# Side-chain replacements in a minibinder against a putative pre-16S rRNA nuclease

The starting design was a 78-residue minibinder that rested its third and fourth helices against a putative pre-16S rRNA nuclease. All structures and outcomes described here were computed predictions, and none was measured experimentally.

Target sequence: METVLGFDFGLKRIGVAVGNTLLKQAQPLTIISAATNDAKFAAIAELVQQWQPALCIVGLPRHPDGEEHEMTVRCRRFANQLHGRFNVATVLVDERYSSAVISHQRGELIDDQAAAIILQQYFDDYTQSES

Starting design: SPAAMRAFERLAPQSPAEVRRAIDAGIERLRDNPRQARYLRWLIEQYEELKRQGDDATADAVLMIMIEMLRRADAANQ

The two are predicted to dock like this:
């Protein structure tokens, strides 16, 4: 029964969501709006301290055909930094055609809502594996 | 943790109303953790719904989550 944090990484803002492996229901948690990489990771360190996640989930955007683009590379680096800085297991979730990616690109979601959809997709996939 | 297990053993046989009062008292001690307080309030609602459905095993697991969160928050304040 473990806490999980989900992340919608962006250059200006990072959306954060929270859930647990028992109930498998994601919720928006906060939006990090920090000017520097160090300030972003300081804010994340506070969340890690407070929530003690066993797992972090990071959305991994791609072009519709599955090819990488600039944000794909940045999101993978962000996930590596989460693991390296905090020693927390980190998993990437492919967002190629997810409703979160489409709605966020249209400006229909704020960042922590998008993170919650990403985390919920992870839980939905995890539940299918358990059945 | 042993402390969390002892708290669980005290609370699990009590009524849902008594459990809510105990968890609410713990939430009142959360000073600078409004996001955790909000999440605990949501967990209480899930606990009560599971009890209404007769799913005592899942409700007990949710209770243990709430106890561990409150214990961790109390330790961080020392």
């Amino acid at each position: 029964m473990e806490t999980v944090l989900g992340f919608d990484f962006g250059l200006k803002r990072i959306g954060v969501a929270v859930g647990n492996t028992l109930l498998k229901q994601a919720q928006p948690l906060t939006i990090i709006s920090a000017a520097t990489n160090d300030a972003k990771f300081a804010a994340i360190a506070e969340l890690v301290q407070q929530w003690q996640p066993a797992l972090c989930i990071v959305g991994l955007p791609r072009h519709p055909d599955g090819e990488e683009h600039e944000m794909t590379v940045r999101c993978r680096r962000f996930a590596n930094q989460l693991h390296g800085r905090f020693n927390v297991a980190t998993v990437l979730v492919d967002e190629r055609y997810s409703s979160a990616v489409i709605s966020h690109q249209r400006g229909e979601l704020i960042d922590d809502q998008a993170a919650a959809i990403i985390l919920q997709q992870y839980f939905d996939d995890y539940t299918q594996s358990e059945s | 943790s042993p402390a969390a297990m002892r708290a669980f053993e005290r609370l699990a046989p009590q009524s849902p109303a008594e459990v809510r009062r105990a968890i609410d008292a713990g939430i009142e001690r959360l000073r600078d953790n409004p996001r955790q307080a909000r999440y605990l309030r949501w967990l209480i609602e899930q606990y009560e719904e599971l009890k209404r459905q007769g799913d005592d095993a899942t409700a007990d697991a949710v209770l243990m989550i709430m106890i561990e969160m409150l214990r961790r928050a109390d330790a961080a304040n020392q």

On binder helix 3, Y39 lay against target V18, Q27 and W51 and hydrogen-bonded to target N20. Binder R35 met the target strand at L29 and T30, Q36 reached the target helix at Q50 and W51, and W42 and Q46 faced the target loop around L23. On binder helix 4, A61, V62 and I65 together covered target M1, L22 and L23, while M69 and R72 met target W51 and Q52, respectively.

Each design was made from, and compared with, the best one so far, called the template. The starting design was the first template.

## 1. Q to R at position 46

Binder Q46, on helix 3, rested against target L23. With arginine in place, the target was predicted to be engaged about as well as by the template, which was retained. R46 only grazed target L23 and Q25, suggesting that close packing here was not essential.

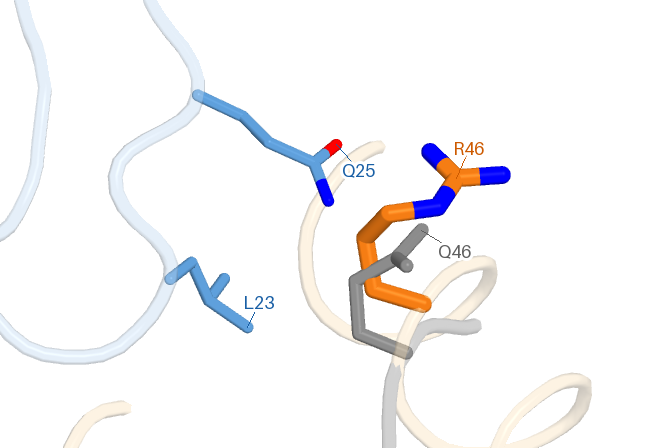
Q to R at binder position 46 beside target L23 and Q25, with the old side chain in gray, the new one in orange and target residues in blue. The close-ups each come from a single predicted structure, whose polar contacts are dashed; only those that persist from model to model count as bonds in the text.

## 2. R to W at position 72

Binder R72, on helix 4, lay against target loop residue Q52. When tryptophan was introduced, contact with the target was expected to weaken, and R72 was kept. W72 still met Q52, so the contacts did not explain the loss. A flexible, polar side chain may suit this glutamine better than a rigid ring does.

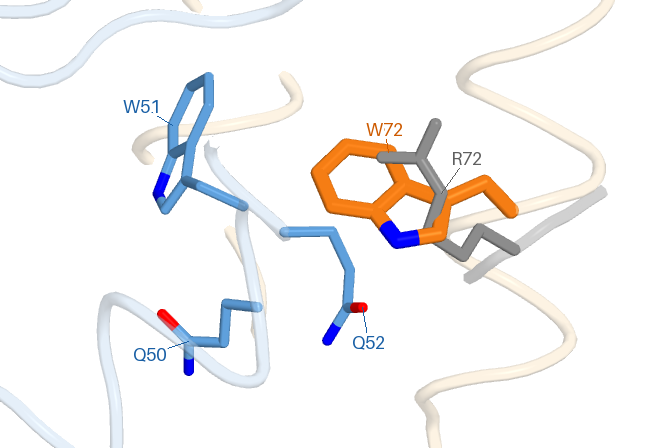
R to W at binder position 72, with target Q50, W51 and Q52.

## 3. Q to M at position 36

Binder Q36, on helix 3, hydrogen-bonded to the backbone of target Q50 and touched target W51. With methionine, the modelled association seemed to improve, and this design became the template. M36 gave up the hydrogen bond but stayed against W51, whose indole ring probably favored a nonpolar, sulfur-containing neighbor over an amide. Elsewhere, binder R35 gained a hydrogen bond to the backbone of target L29, and binder Y39 lost contact with target Q27.

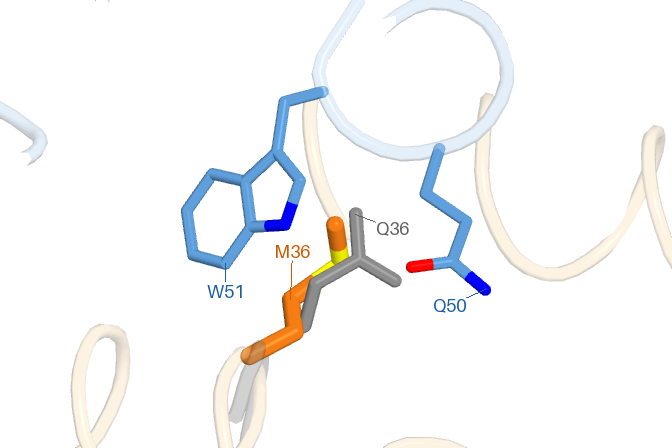
Q to M at binder position 36, with target Q50 and W51.

## 4. Q to E at position 46

Binder Q46, which touched target L23, was exchanged for its acidic counterpart. With glutamate in place, predicted engagement was worse than for the template, so Q46 stayed. E46 still met L23. Because glutamate resembles glutamine in shape and arginine had been tolerated, the negative charge was the likely liability.

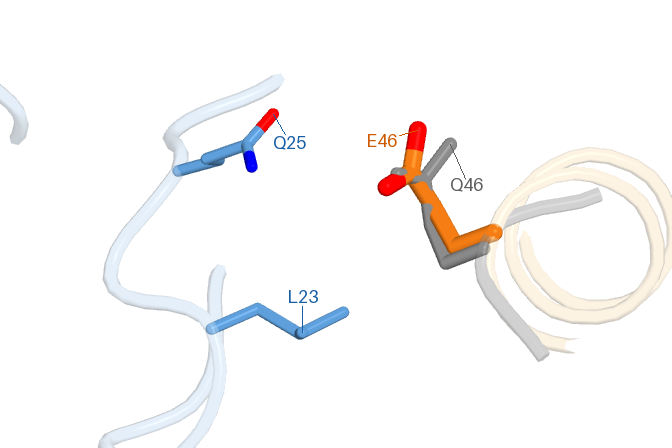
Q to E at binder position 46, with target L23 and Q25.

## 5. A to L at position 76

Binder A76, on helix 4, had no lasting contact with the target. When leucine was introduced, binding was expected to persist essentially unchanged, and the replacement was not carried forward. L76 reached target Q49 and Q50, and binder Y39 regained target Q27. Laying a hydrocarbon side chain against glutamines probably offered little net benefit.

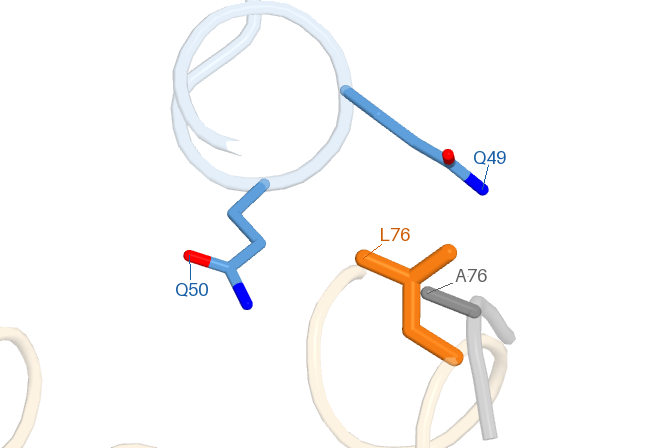
A to L at binder position 76, with target Q49 and Q50.

## 6. T to W at position 58

Binder T58, on helix 4, sat against target L22. With tryptophan, the computed association seemed to deteriorate, and T58 was retained.

W58 covered target L22 and L23, but the surrounding interface shifted. Binder Y39 lost its hydrogen bond to target N20 while regaining target Q27, binder Q46 left target L23, and binder I65 met target N20. The hydrogen bond to the backbone of target L29 passed from binder R35 to R38. The bulky ring may have disturbed more useful interactions than it added.

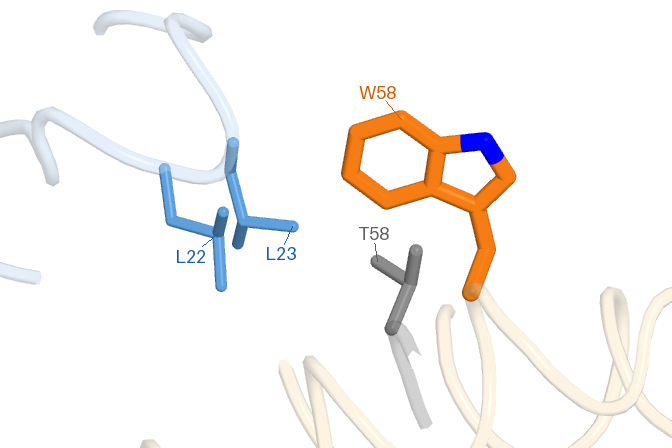
T to W at binder position 58, with target L22 and L23.

## 7. M to F at position 36

Binder M36 lay against target W51. With phenylalanine in place, the target was predicted to be engaged less well, and methionine remained. F36 also touched W51, and binder Y39 regained target Q27. Hydrophobicity alone thus appeared insufficient, perhaps because methionine can bend around the indole where a phenyl ring cannot.

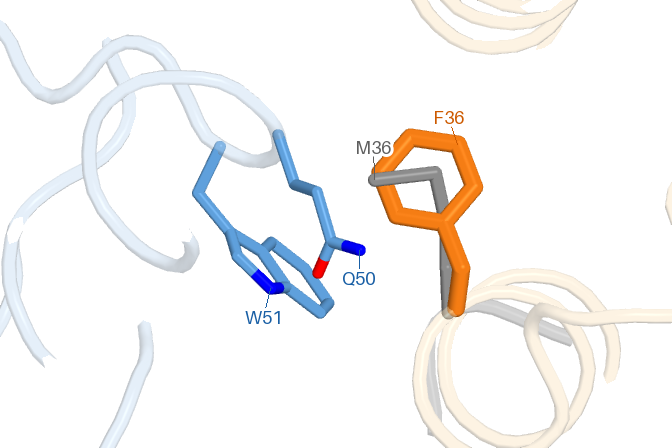
M to F at binder position 36, with target Q50 and W51.

## 8. N to S at position 33

Binder N33, in the loop before helix 3, only brushed target Q50. When serine was introduced, predicted binding stayed about the same, and the template stood. S33 hydrogen-bonded to Q50, and binder Y39 again met target Q27. A hydrogen bond at the edge of an interface competes with water, which may explain the lack of gain.

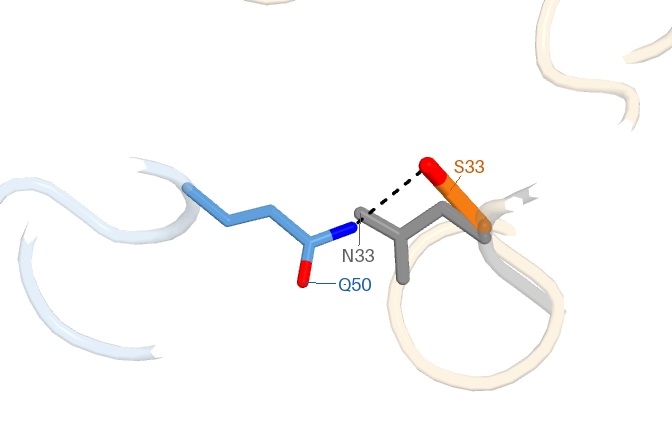
N to S at binder position 33, with target Q50.

## 9. N to M at position 33 and M to S at position 36

Binder N33 lightly touched target Q50, while binder M36 rested on target W51. With both replacements, the modelled association seemed to deteriorate sharply, and neither was kept.

M33 lay against target Q50 and S36 hydrogen-bonded to it, but position 36 no longer reached W51. Binder R35 also lost its bond to the backbone of target L29, while binder Y39 regained target Q27. Lost packing against W51 was a plausible cause, although neither replacement was tested alone.

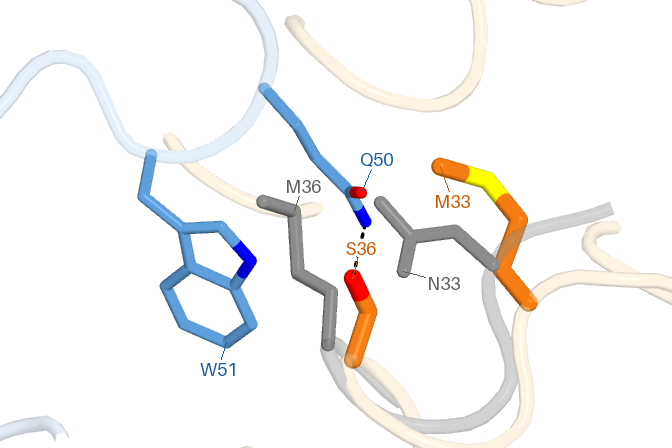
N to M at binder position 33 and M to S at position 36, with target Q50 and W51.

## 10. R to P at position 35 and I to V at position 67

Binder R35, near the start of helix 3, lay along target L29 and T30, hydrogen-bonding to T30 and to the backbone of L29. Binder I67, on helix 4, made no sustained target contact. With both replacements in place, predicted engagement was better, and this design became the template.

P35 kept only the packing against L29, and V67 stayed clear of the target. Binder R38 took over the bond to the L29 backbone, and binder Y39 regained target Q27. Proline often fits the first turn of a helix and may have stiffened it while offering L29 a nonpolar surface, but the gain could not be assigned to either replacement.

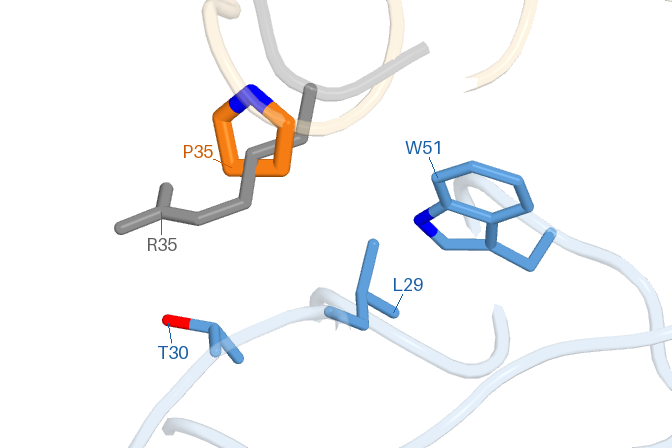
R to P at binder position 35, with target L29, T30 and W51.

## 11. A to G at position 61

Binder A61, on helix 4, touched target M1 and L22. When glycine was introduced, binding was expected to strengthen, and G61 was carried into the template. It made only faint contact with the same residues, so the contacts did not account for the gain. Removing the methyl group possibly let the helix settle more comfortably against the target.

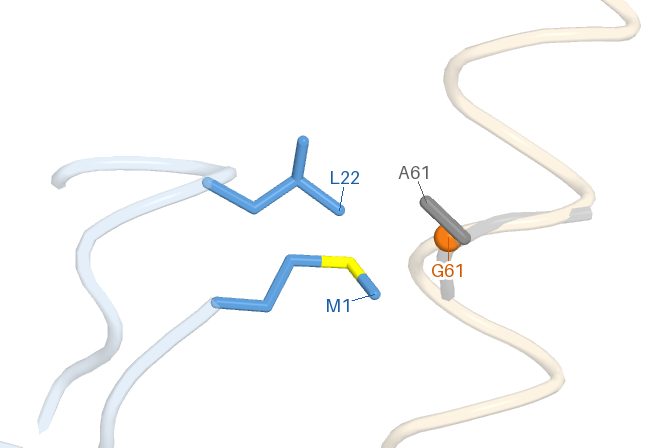
A to G at binder position 61, with target M1 and L22.

## 12. Y to T at position 39

Binder Y39 contacted target V18, Q27 and W51 and hydrogen-bonded to target N20. With threonine, the computed association seemed to deteriorate greatly, and tyrosine was retained. T39 touched only W51. Although it also carries a hydroxyl, threonine was probably too short to bridge the target's helix and strands.

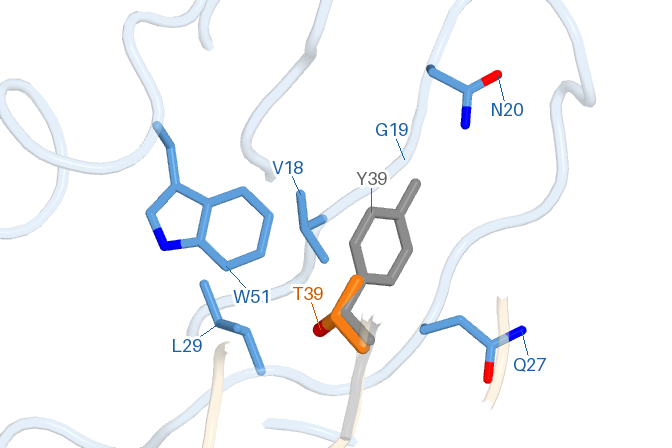
Y to T at binder position 39, with target residues including V18, N20, Q27 and W51.

## 13. L to I at position 43 and L to M at position 50

On binder helix 3, L43 grazed target N20 and L23, and L50 grazed target L23. With both replacements in place, the target was predicted to be engaged far less well, and both leucines were kept.

Neither I43 nor M50 maintained a target contact, and binder T58 lost target L22. The penalty was large for such light contacts, so one or both leucines may have helped to position the binder's helices. Their separate effects were not resolved.

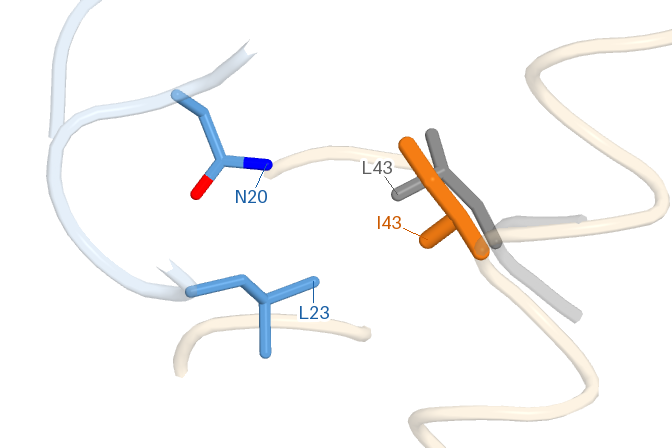
L to I at binder position 43, with target N20 and L23.

## 14. W to K at position 42

Binder W42, on helix 3, spread across target L23, Q25 and Q27. When lysine was introduced, contact with the target was expected to weaken, and W42 stayed. K42 merely skimmed Q27, although binder Q46 gained a hydrogen bond to target Q25. A narrow, charged chain apparently could not replace the broad indole surface.

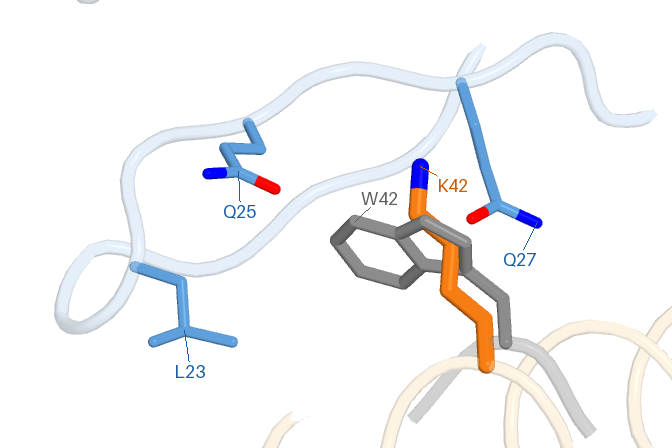
W to K at binder position 42, with target L23, Q25 and Q27.

## 15. Q to L at position 14

Binder Q14 lay in a loop with no persistent target contact. With leucine, the modelled association seemed to hold, and the template was left unchanged. L14 also stayed away from the target, which probably explained the neutral result.

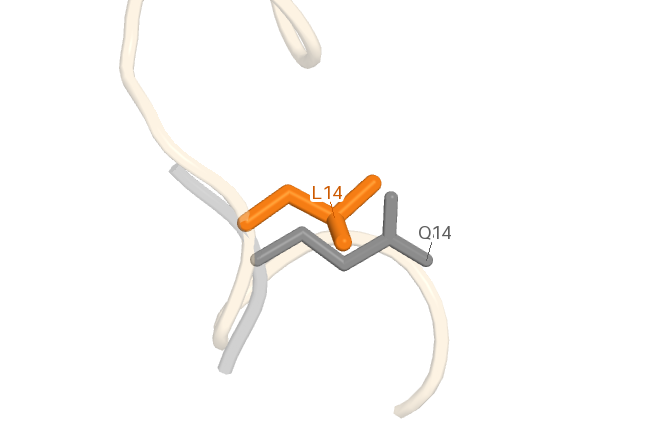
Q to L at binder position 14, with no target residue near enough to be drawn.

## 16. Y to N at position 39 and L to Y at position 43

Binder Y39 spanned target V18, Q27 and W51 and bonded to target N20, while binder L43 brushed target N20 and L23. With both replacements in place, predicted engagement was far worse, and neither was adopted.

N39 touched only W51. Y43 took over the hydrogen bond to N20 and lay against L23, and binder R72 gained a bond to the backbone of target W51. Reaching N20 from the next helical turn apparently did not make up for lost packing against V18 and Q27, though Y43 may have carried its own cost.

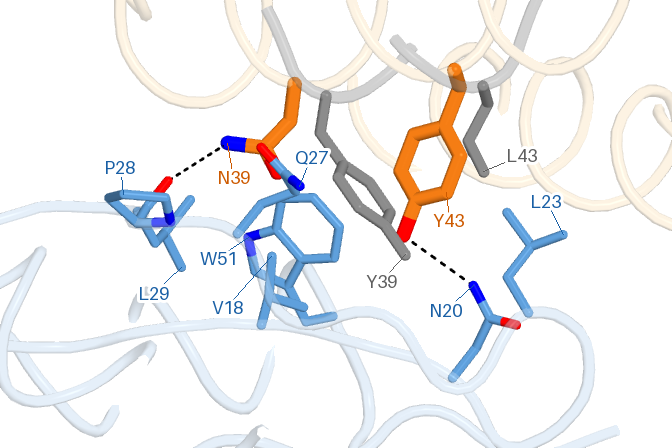
Y to N at binder position 39 and L to Y at position 43, with target residues including V18, N20, L23, Q27 and W51.

## 17. Y to M at position 39 and W to S at position 42

Between them, binder Y39 and W42 contacted target V18, N20, L23, Q25, Q27 and W51. When both were replaced, binding was expected to weaken severely, and the template was retained. The variant could not be placed reliably on the target, so no new contacts could be assigned. Losing both rings probably removed the center of the interface.

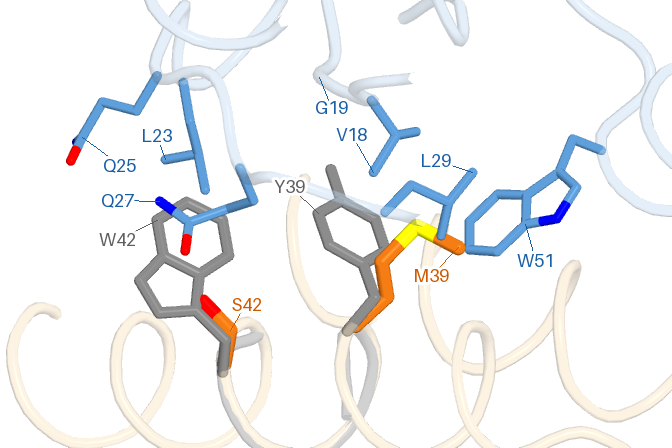
Y to M at binder position 39 and W to S at position 42, laid onto the template's pose, with target residues including V18, L23, Q25, Q27 and W51.

## The best design and the target's preferences

Design 11 ranked best overall, with predicted binding far better than that of the starting design. It carried R to P at position 35, Q to M at position 36, A to G at position 61 and I to V at position 67, and its interface was modelled with confidence.

Final design: SPAAMRAFERLAPQSPAEVRRAIDAGIERLRDNPPMARYLRWLIEQYEELKRQGDDATADGVLMIMVEMLRRADAANQ

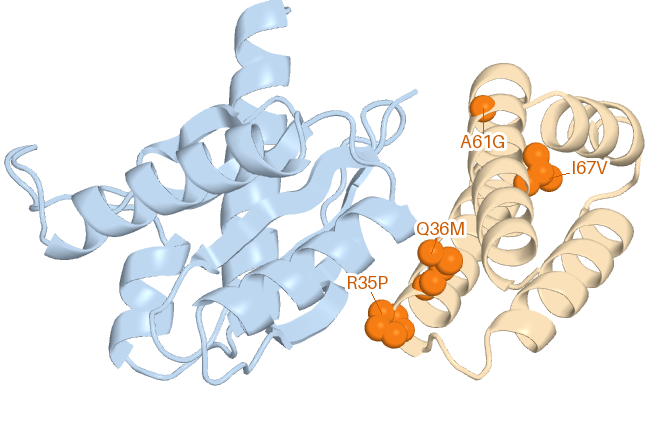
The whole final complex, with the target in pale blue, the binder in pale orange and side chains that differ from the start as orange spheres.

The predictions favored an aromatic center on binder helix 3: tyrosine at position 39, reaching target V18, N20, Q27 and W51, and tryptophan at 42, covering target L23, Q25 and Q27. Beside it, they favored flexible, nonpolar methionine at 36 against target W51, and retention of the leucine pair at 43 and 50. Proline at 35, assessed only together with valine at 67, met target L29, whose backbone bonded to binder R38.

On binder helix 4, the predictions preferred glycine to alanine at 61, threonine to tryptophan at 58, and arginine to tryptophan at 72. Binder V62, M64, I65 and M69 supplied nonpolar surface against target M1, N20, L22, L23 and W51, but were never varied.

The predictions argued against removing the central rings, against glutamate at binder position 46, and against a polar side chain or phenylalanine at 36. Extra contacts with target Q49 or Q50 brought no predicted advantage on their own.